Biochemist: The target is a bacterial endonuclease, and the binder is a nanobody, a single antibody domain that grips with three loops, CDR1 to CDR3. The surface it covers joins a lysine-rich helix to a neighbouring strand, with the tail of the chain along one edge. Both chains are numbered sequentially from their first residue.

Target sequence: MYLYIVQSQKDFSFYIGTTERLMERLKEHNKGLSTFTRTKRPWILVYCEWYRSKTDCLKRERQLKKHKMGWRKIKERIKNSIMRG

Starting nanobody: EVQLVESGGGLVEAGGSLRLSCVASGLIDDIEVMAWFRQVPGQEREFVSHIIRIGDNTYYADSVKGRFTISRDNAKNAMYLQMNELKPDDTAVYYCAAADPPFINLDRADKYDFWGQGTQVTVSS

Predicted starting complex, target first:
Amino acid sequence: MYLYIVQSQKDFSFYIGTTERLMERLKEHNKGLSTFTRTKRPWILVYCEWYRSKTDCLKRERQLKKHKMGWRKIKERIKNSIMRG
Amino acid sequence: EVQLVESGGGLVEAGGSLRLSCVASGLIDDIEVMAWFRQVPGQEREFVSHIIRIGDNTYYADSVKGRFTISRDNAKNAMYLQMNELKPDDTAVYYCAAADPPFINLDRADKYDFWGQGTQVTVSS
Repeated sequence: MYLYIVQSQKDFSFYIGTTERLMERLKEHNKGLSTFTRTKRPWILVYCEWYRSKTDCLKRERQLKKHKMGWRKIKERIKNSIMRG
Repeated sequence: EVQLVESGGGLVEAGGSLRLSCVASGLIDDIEVMAWFRQVPGQEREFVSHIIRIGDNTYYADSVKGRFTISRDNAKNAMYLQMNELKPDDTAVYYCAAADPPFINLDRADKYDFWGQGTQVTVSS
């Protein structure tokens, strides 16, 4: 299972999600099939982690959404992947 | 803890310009997004613009795009809103807001943890 982070190319906000099918899920976001991301299309993939365990992946997602430090550490590692305005 | 203090509001005639400032102090490393919201009495806070620290990425509400410019000065820990071609409909209390992390729905007021006291902008006909 993938944990992934996409960046909006409209307002440059970030969305965190999980999926078994990363590239198909990215296409769904950009086709407007998610209510969470529809209005801020297009989205680009900037980060992902793969977990063999679904439970571990969902725990990671909760930690990133809840705690600022998880995002801050990722941000520092992917500066060159993030769109600059 | 972050404190935000707005300044630069006032009375201006339609077609005029104002520049708002927001100075941040305290744990400023906790700020990744700064935004401007505005509020007319009896209405909810309306999104105006935000700037995200990484990449200096800006975004504007459609009603102000092309007339307003958001910017920041990291040396002064300040954010600015240059407001040009002001209209009577721009009359409101303008609030500075801040958040971390820069996750979705940054055009919603409930995503922001820190707020200033507001500064009044009045645009006369």

Which contacts hold the starting design in place?

Structural biologist: CDR3 does much of the work. Its Pro102 and Ile104 pair backbone to backbone with the target's Phe14, while Phe103 lies against the target's Ile16 and Trp71. In CDR1, Asp30 and Glu32 form salt bridges with the target's Arg72 and Lys75. CDR2 covers the target's Phe12, Lys75 and Ile82. Keep in mind that these structures and binding effects are all computed; plausible as they are, nobody has measured them.

Biochemist: Is predicted binding better or worse with Tyr59His, Asp100Asn and Pro102Val together? Tyr59, in CDR2, touches the target's Lys10, Asp11 and Lys40. In CDR3, Asp100 salt-bridges the target's Arg72 and lies on its Lys68, and Pro102 meets Phe14 and Trp71.

Structural biologist: Worse, by a large predicted margin, so the incumbent stays. The model finds no trustworthy placement for this mutant. Losing the negative charge of Asp100 beside a basic helix may contribute, but the three replacements can't be separated.

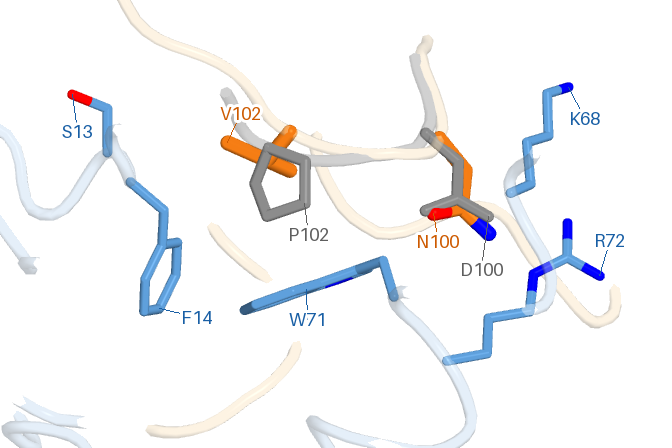
Asp100Asn and Pro102Val near the target's Phe14, Lys68, Trp71 and Arg72 (blue), with old side chains gray, new ones orange, and the mutant laid onto the earlier pose. Dashes in these pictures mark polar contacts in a single prediction; a bond that most other predictions lack is treated as absent in the text.

Biochemist: I'm working through a panel of designs and would appreciate your view: does Asp113Tyr make the binder stick better? Asp113 sits at the far end of CDR3, with no steady contact to the target.

Structural biologist: No, it makes predicted binding much worse, and the incumbent stays. The pose is no longer reliable. Contacts can't explain this, since Asp113 had none to lose; a bulky ring there may disturb the loop itself.

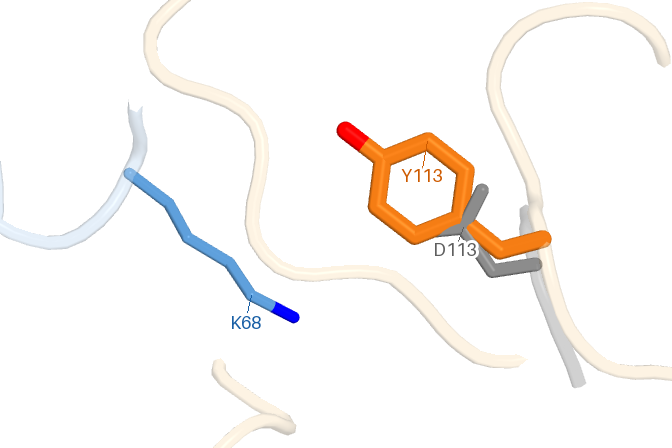
Asp113Tyr, with the target's Lys68 drawn.

Biochemist: Suppose someone swapped in Asp100Tyr and Pro101Leu, both in CDR3. Asp100 has the contacts we discussed, and Pro101 rests on the target's Trp71. Would that be an upgrade?

Structural biologist: Yes, a predicted upgrade, and a plain one. This mutant becomes the incumbent. Tyr100 keeps the contact with Lys68 but gives up the salt bridge to Arg72. Leu101 covers both Lys68 and Trp71, and Asp30 gains a salt bridge with Lys68. The larger side chains probably bury more surface, though the pair can't be split.

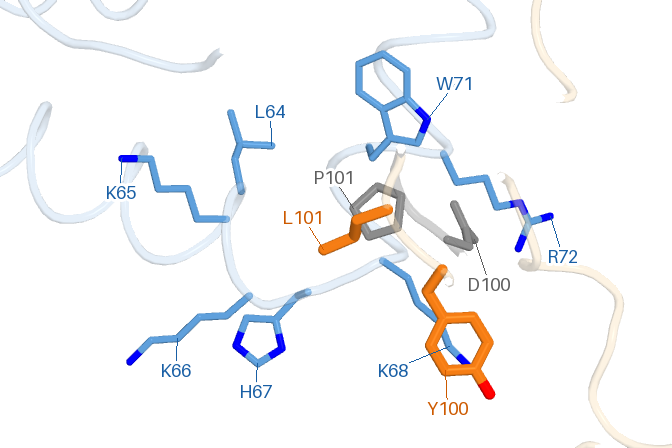
Asp100Tyr and Pro101Leu beside the target's Lys68, Trp71 and Arg72.

Biochemist: I'm planning to introduce Leu101Lys, which removes the leucine now lying on Lys68 and Trp71. What happens to binding?

Structural biologist: Predicted binding decreases sharply, so Leu101 stays. The whole pose shifts, and Lys101 only grazes the target's Lys65. Trading a greasy side chain for a positive charge near several lysines is a plausible cost.

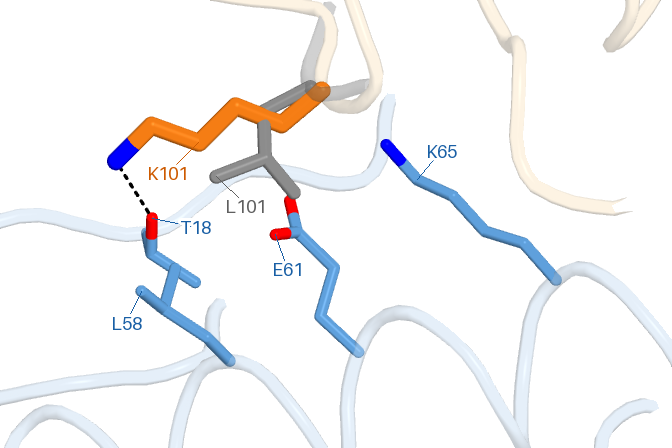
Leu101Lys near the target's Lys65 and Glu61, with the old binder laid onto the new pose.

Biochemist: Do Ile54Pro and Phe103Ser leave the affinity intact? Ile54, in CDR2, touches the target's Phe14, Lys75 and Ile82. Phe103, in CDR3, sits among Ile16, Lys65 and Trp71.

Structural biologist: No, predicted affinity drops a long way, and the incumbent is unchanged. The mutant has no dependable pose. Serine is too small and polar to replace phenylalanine's aromatic surface, which may be part of the trouble, but proline's share is unknown.

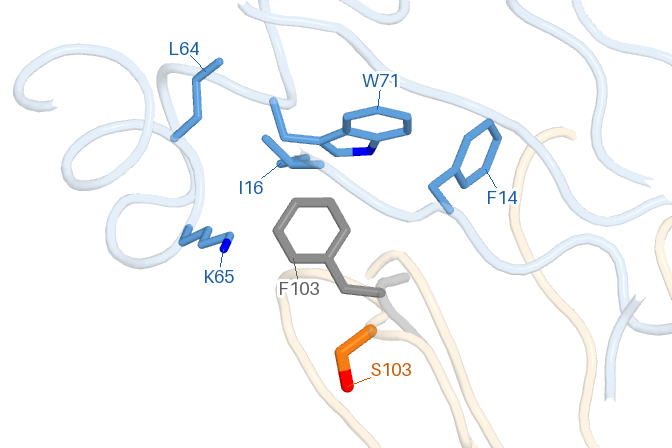
Phe103Ser among the target's Ile16, Lys65 and Trp71, with the mutant laid onto the earlier pose.

Biochemist: Is predicted binding better or worse with Glu32Met, Pro102Glu and Asp107Glu? Glu32 salt-bridges Lys75 and touches Trp71, Pro102 holds Phe14 and Trp71, and Asp107, late in CDR3, salt-bridges the target's Lys40.

Structural biologist: Worse, and far worse, so none of the three is kept. The predicted placement falls apart. Methionine can't supply the charge that Glu32 offers Lys75, and Glu102 puts a charge where a nonpolar residue sat. Either could hurt; the result doesn't say which.

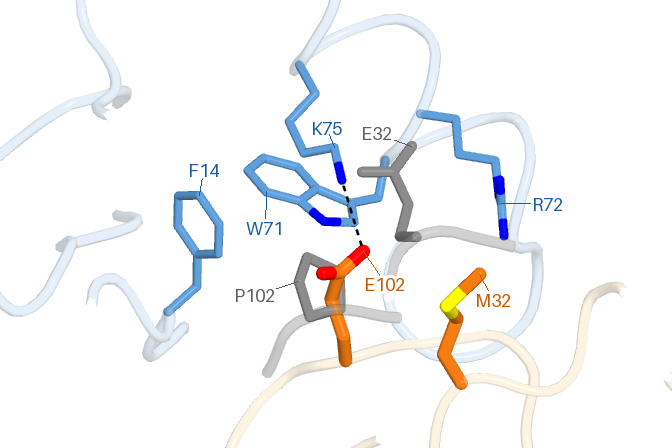
Glu32Met and Pro102Glu near the target's Phe14, Trp71 and Lys75.

Biochemist: Does the combination of Leu101Lys, Asn105Gly and Asp107Glu make the binder stick better? All are in CDR3. Leu101 and Asp107 have the contacts already described, and Asn105 has no steady one.

Structural biologist: Yes, it improves predicted binding plainly, and all three replacements join the incumbent. The side chain of Lys101 now hydrogen-bonds to the backbone of the target's Lys65 and Lys66, and Glu107 keeps the salt bridge to Lys40. Since Leu101Lys failed alone, its acceptance here seems to depend on its companions. Perhaps Gly105 lends the loop flexibility, but that is a guess.

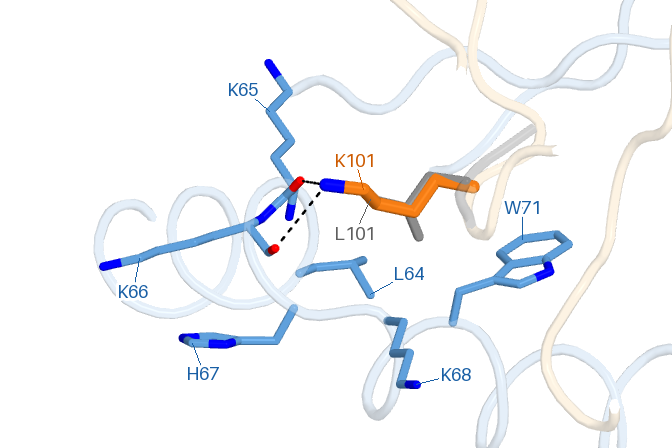
Leu101Lys beside the target's Lys65, Lys66 and Trp71.

Biochemist: Suppose someone swapped in Ile52Leu and Tyr100Leu. Ile52, in CDR2, touches the target's Phe12, and Tyr100 touches Lys68. An upgrade?

Structural biologist: No, a steep predicted downgrade, and the incumbent holds. No reliable pose emerges. Both newcomers are still greasy, so lost hydrophobicity isn't an obvious culprit, and the contacts don't settle the matter.

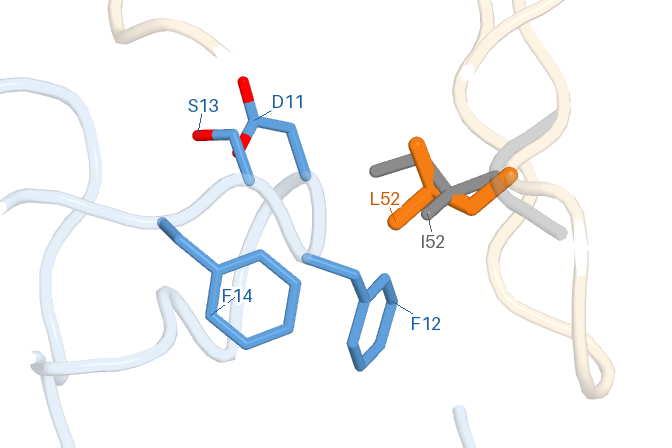
Ile52Leu near the target's Phe12, with the mutant laid onto the earlier pose.

Biochemist: I'm planning to introduce Glu32Gln and Tyr59Lys. Glu32 still pairs with Lys75, and Tyr59 touches Lys10 and Asp11 and hydrogen-bonds with Lys40. What happens to binding?

Structural biologist: Predicted binding decreases heavily, and the incumbent remains. The interface can't be placed with confidence. Both replacements shift the charge the wrong way for a basic surface, one by losing a negative charge and the other by adding a positive one. That is a likely reason, shared between them.

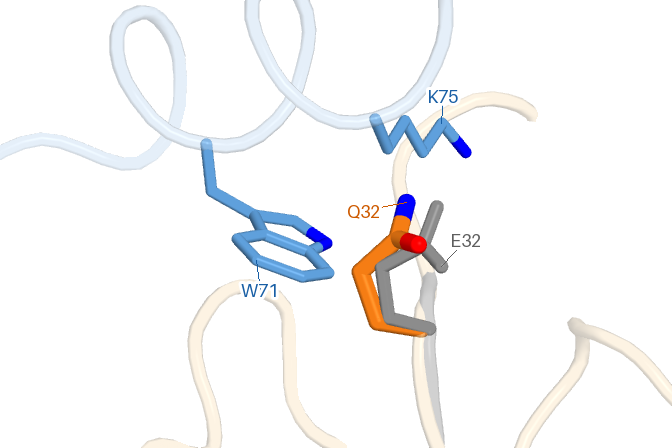
Glu32Gln near the target's Trp71 and Lys75, with the mutant laid onto the earlier pose.

Biochemist: Does Tyr59Asp, on its own, leave affinity intact? The tyrosine contacts are the same as before.

Structural biologist: No, predicted affinity drops severely, so Tyr59 stays. The pose is lost here too, and this time a single replacement is responsible. Aspartate gives up the broad aromatic face and brings a negative charge towards the target's Asp11, which probably outweighs any attraction to the lysines.

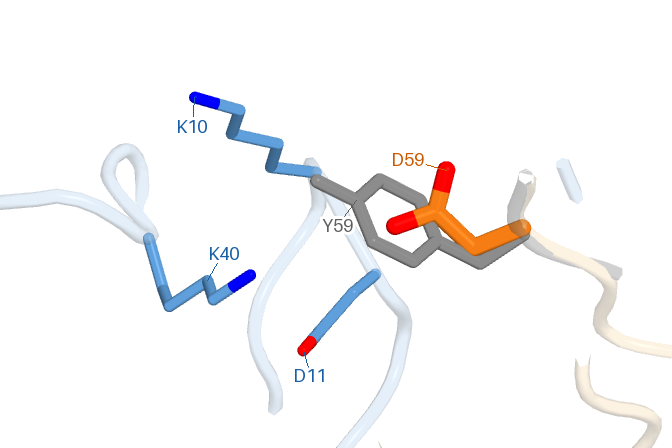
Tyr59Asp near the target's Lys10, Asp11 and Lys40, with the mutant laid onto the earlier pose.

Biochemist: Is predicted binding better or worse with Tyr100Asp, which returns the starting residue beside Lys68?

Structural biologist: Better, by a plain margin, and Asp100 joins the incumbent. It still touches Lys68. Lys101 now lies against Lys65, though it loses its hydrogen bonds to the backbone of Lys65 and Lys66. A negative charge near these lysines is the likely benefit.

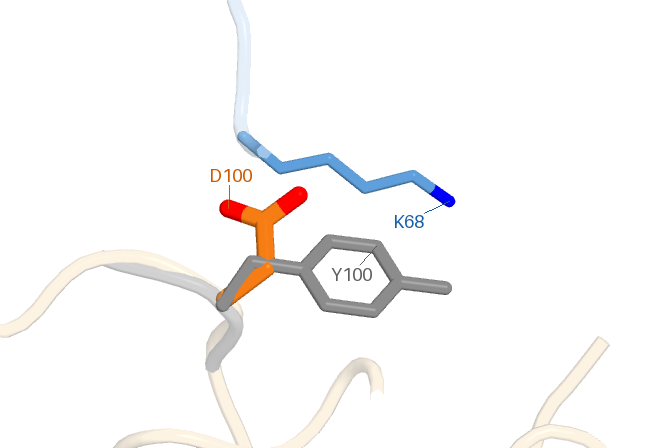
Tyr100Asp beside the target's Lys68.

Biochemist: Does the trio of Ile52Leu, Asp100Thr and Lys101Asn make the binder stick better? The old residues touch Phe12, Lys68 and Lys65 respectively.

Structural biologist: No, it makes predicted binding much worse, and the incumbent stays. Leu52 still covers Phe12, but Thr100 hardly reaches Lys68, and Asn101 makes only slight contact with Lys65 and Lys68. The weakened contacts in CDR3 are the likelier problem.

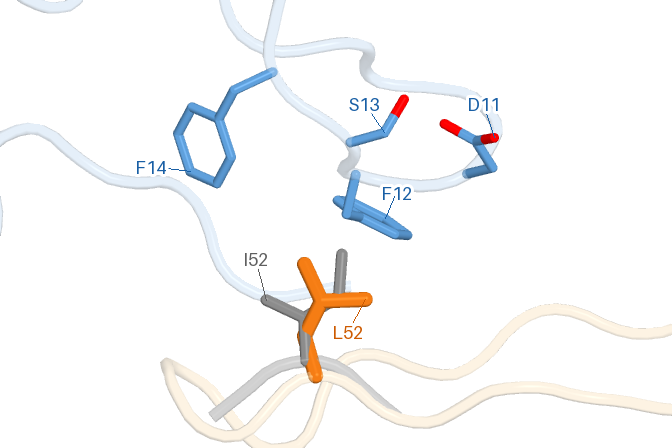
Ile52Leu near the target's Phe12 and Phe14.

Biochemist: Suppose someone swapped in Asp56Asn, Tyr59Phe and Phe103Pro. Asp56, in CDR2, has no steady contact, Tyr59 touches Lys10 and Asp11, and Phe103 touches Ile16, Lys65 and Trp71. An upgrade?

Structural biologist: No, a large predicted downgrade, and nothing is carried forward. The pose is unreliable. Proline lacks the aromatic ring that Phe103 lays against the target, a plausible cause, though the other two replacements can't be cleared.

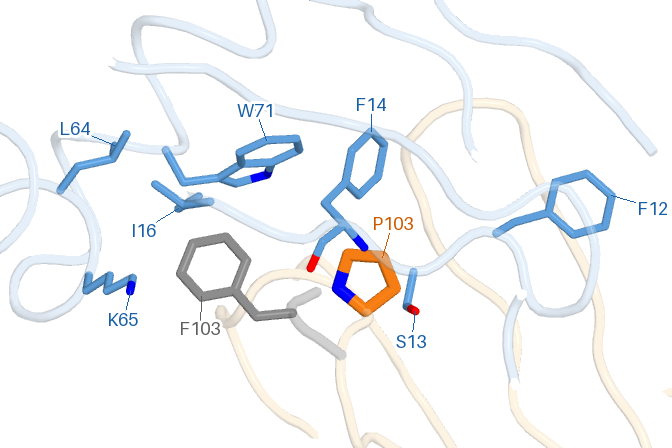
Phe103Pro near the target's Ile16, Lys65 and Trp71, with the mutant laid onto the earlier pose.

Biochemist: I'm planning to introduce Ile54Ser, Asn57Gly and Lys101Thr. Ile54 covers Phe14, Lys75 and Ile82. Asn57, also in CDR2, touches Phe12 and Arg84, and its side chain hydrogen-bonds to the backbone of Met83 and Gly85. Lys101 lies on Lys65. What happens?

Structural biologist: Predicted binding decreases greatly, so the incumbent stands. Ser54 keeps only Ile82, Gly57 has lost those hydrogen bonds, and Thr101 moves to Lys68. A few contacts appear elsewhere, including a hydrogen bond between Tyr59 and Lys40, but they don't seem to compensate for the smaller side chains.

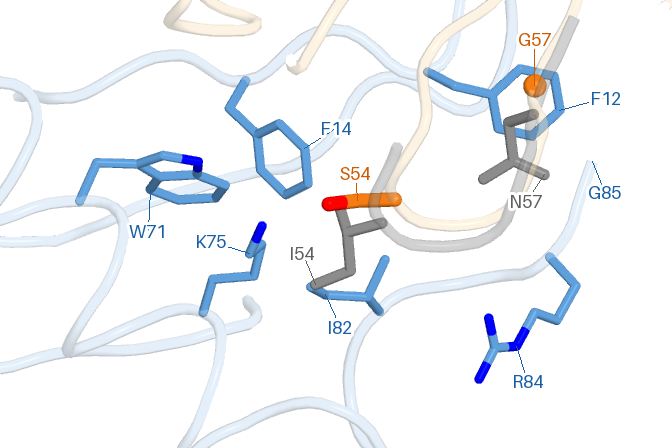
Ile54Ser and Asn57Gly near the target's Phe12, Phe14, Lys75 and Ile82.

Biochemist: Does Asp100Thr alone leave affinity intact? It removes the aspartate beside Lys68.

Structural biologist: No, predicted affinity drops dramatically, and Asp100 stays. The pose shifts, Thr100 has no steady contact, and Lys101 and Ile104 lose their hold on Lys65 and Phe36. Threonine has neither aspartate's charge nor tyrosine's reach, which may be why it fails where both of those were accepted.

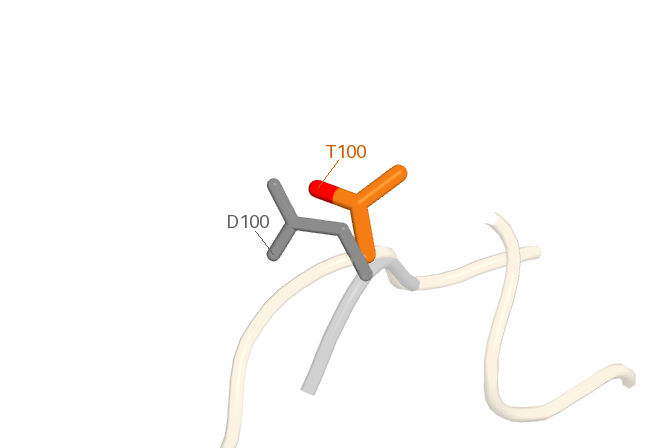
Asp100Thr, with the old binder laid onto the new pose and no target residue close enough to be drawn.

Biochemist: Is predicted binding better or worse with Ile52Leu and Lys101Val, which replace the residues on Phe12 and Lys65?

Structural biologist: Worse, again by a wide margin, and the incumbent is unchanged. Leu52 still covers Phe12, while Val101 leaves Lys65 for Lys68. Those contacts look respectable, so they don't really explain the size of the predicted loss.

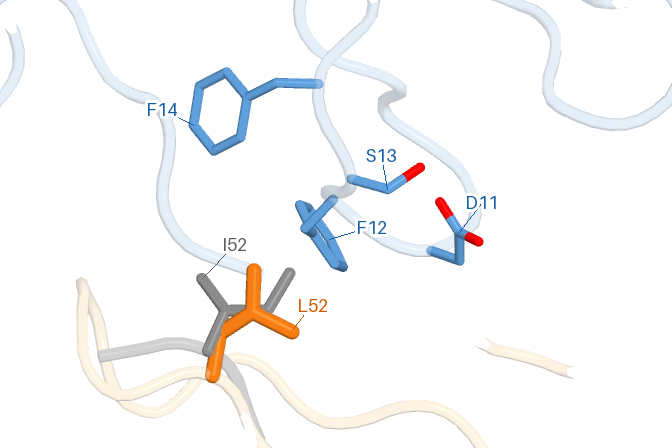
Ile52Leu near the target's Phe12 and Ser13.

Biochemist: Does Tyr59Thr with Ile104Met make the binder stick better? Tyr59 touches Lys10 and Asp11. Ile104 pairs with the backbone of Phe14 and fills a space among Phe36, Thr37, Lys40 and Trp43.

Structural biologist: No, it makes predicted binding far worse, and neither is kept. The model can't place the mutant reliably. Threonine is too small to restore tyrosine's aromatic surface, one plausible reason, but methionine's part is unresolved.

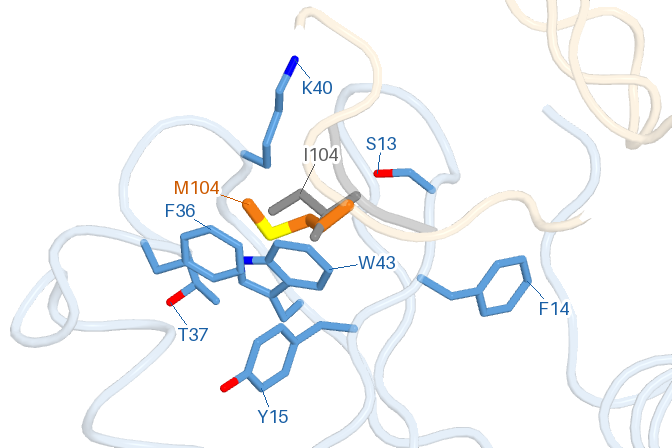
Ile104Met near the target's Phe14, Phe36, Lys40 and Trp43.

Biochemist: Which design comes out best overall?

Structural biologist: The incumbent that gained Asp100. It differs from the start by Pro101Lys, Asn105Gly and Asp107Glu, and is predicted to bind far better.

Best design: EVQLVESGGGLVEAGGSLRLSCVASGLIDDIEVMAWFRQVPGQEREFVSHIIRIGDNTYYADSVKGRFTISRDNAKNAMYLQMNELKPDDTAVYYCAAADKPFIGLERADKYDFWGQGTQVTVSS

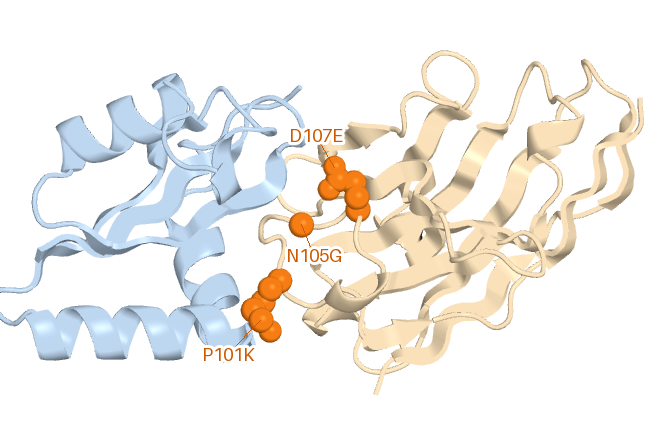
The whole final complex, target pale blue and binder pale orange, with the side chains that differ from the start as orange spheres.

Biochemist: So what does this target want from a binder?

Structural biologist: The predictions favor negative charge facing the basic helix. Asp30 and Glu32 pair with Lys68, Arg72 and Lys75, and Asp100 sits by Lys68. Threonine at 100 fails even alone; tyrosine served for a while, but aspartate did better in the later background. At 107, an acid reaches Lys40.

Against the strand, they favor keeping Pro102, Phe103 and Ile104, nonpolar residues that cover Phe14, Ile16, Trp43 and Trp71. In CDR2, Ile52 and Ile54 supply greasy contact, and Asn57 holds the chain's tail. Changes at these positions always came in company, so their individual costs remain uncertain.

Tyr59 deserves protection: aspartate fails there alone, and every other substitute tried failed alongside other changes. Position 101 depends on context, since lysine failed alone yet was accepted with Gly105 and Glu107. Avoid small or neutral side chains where an acid meets the helix, and don't assume a residue without contacts is free to change, as Asp113 shows.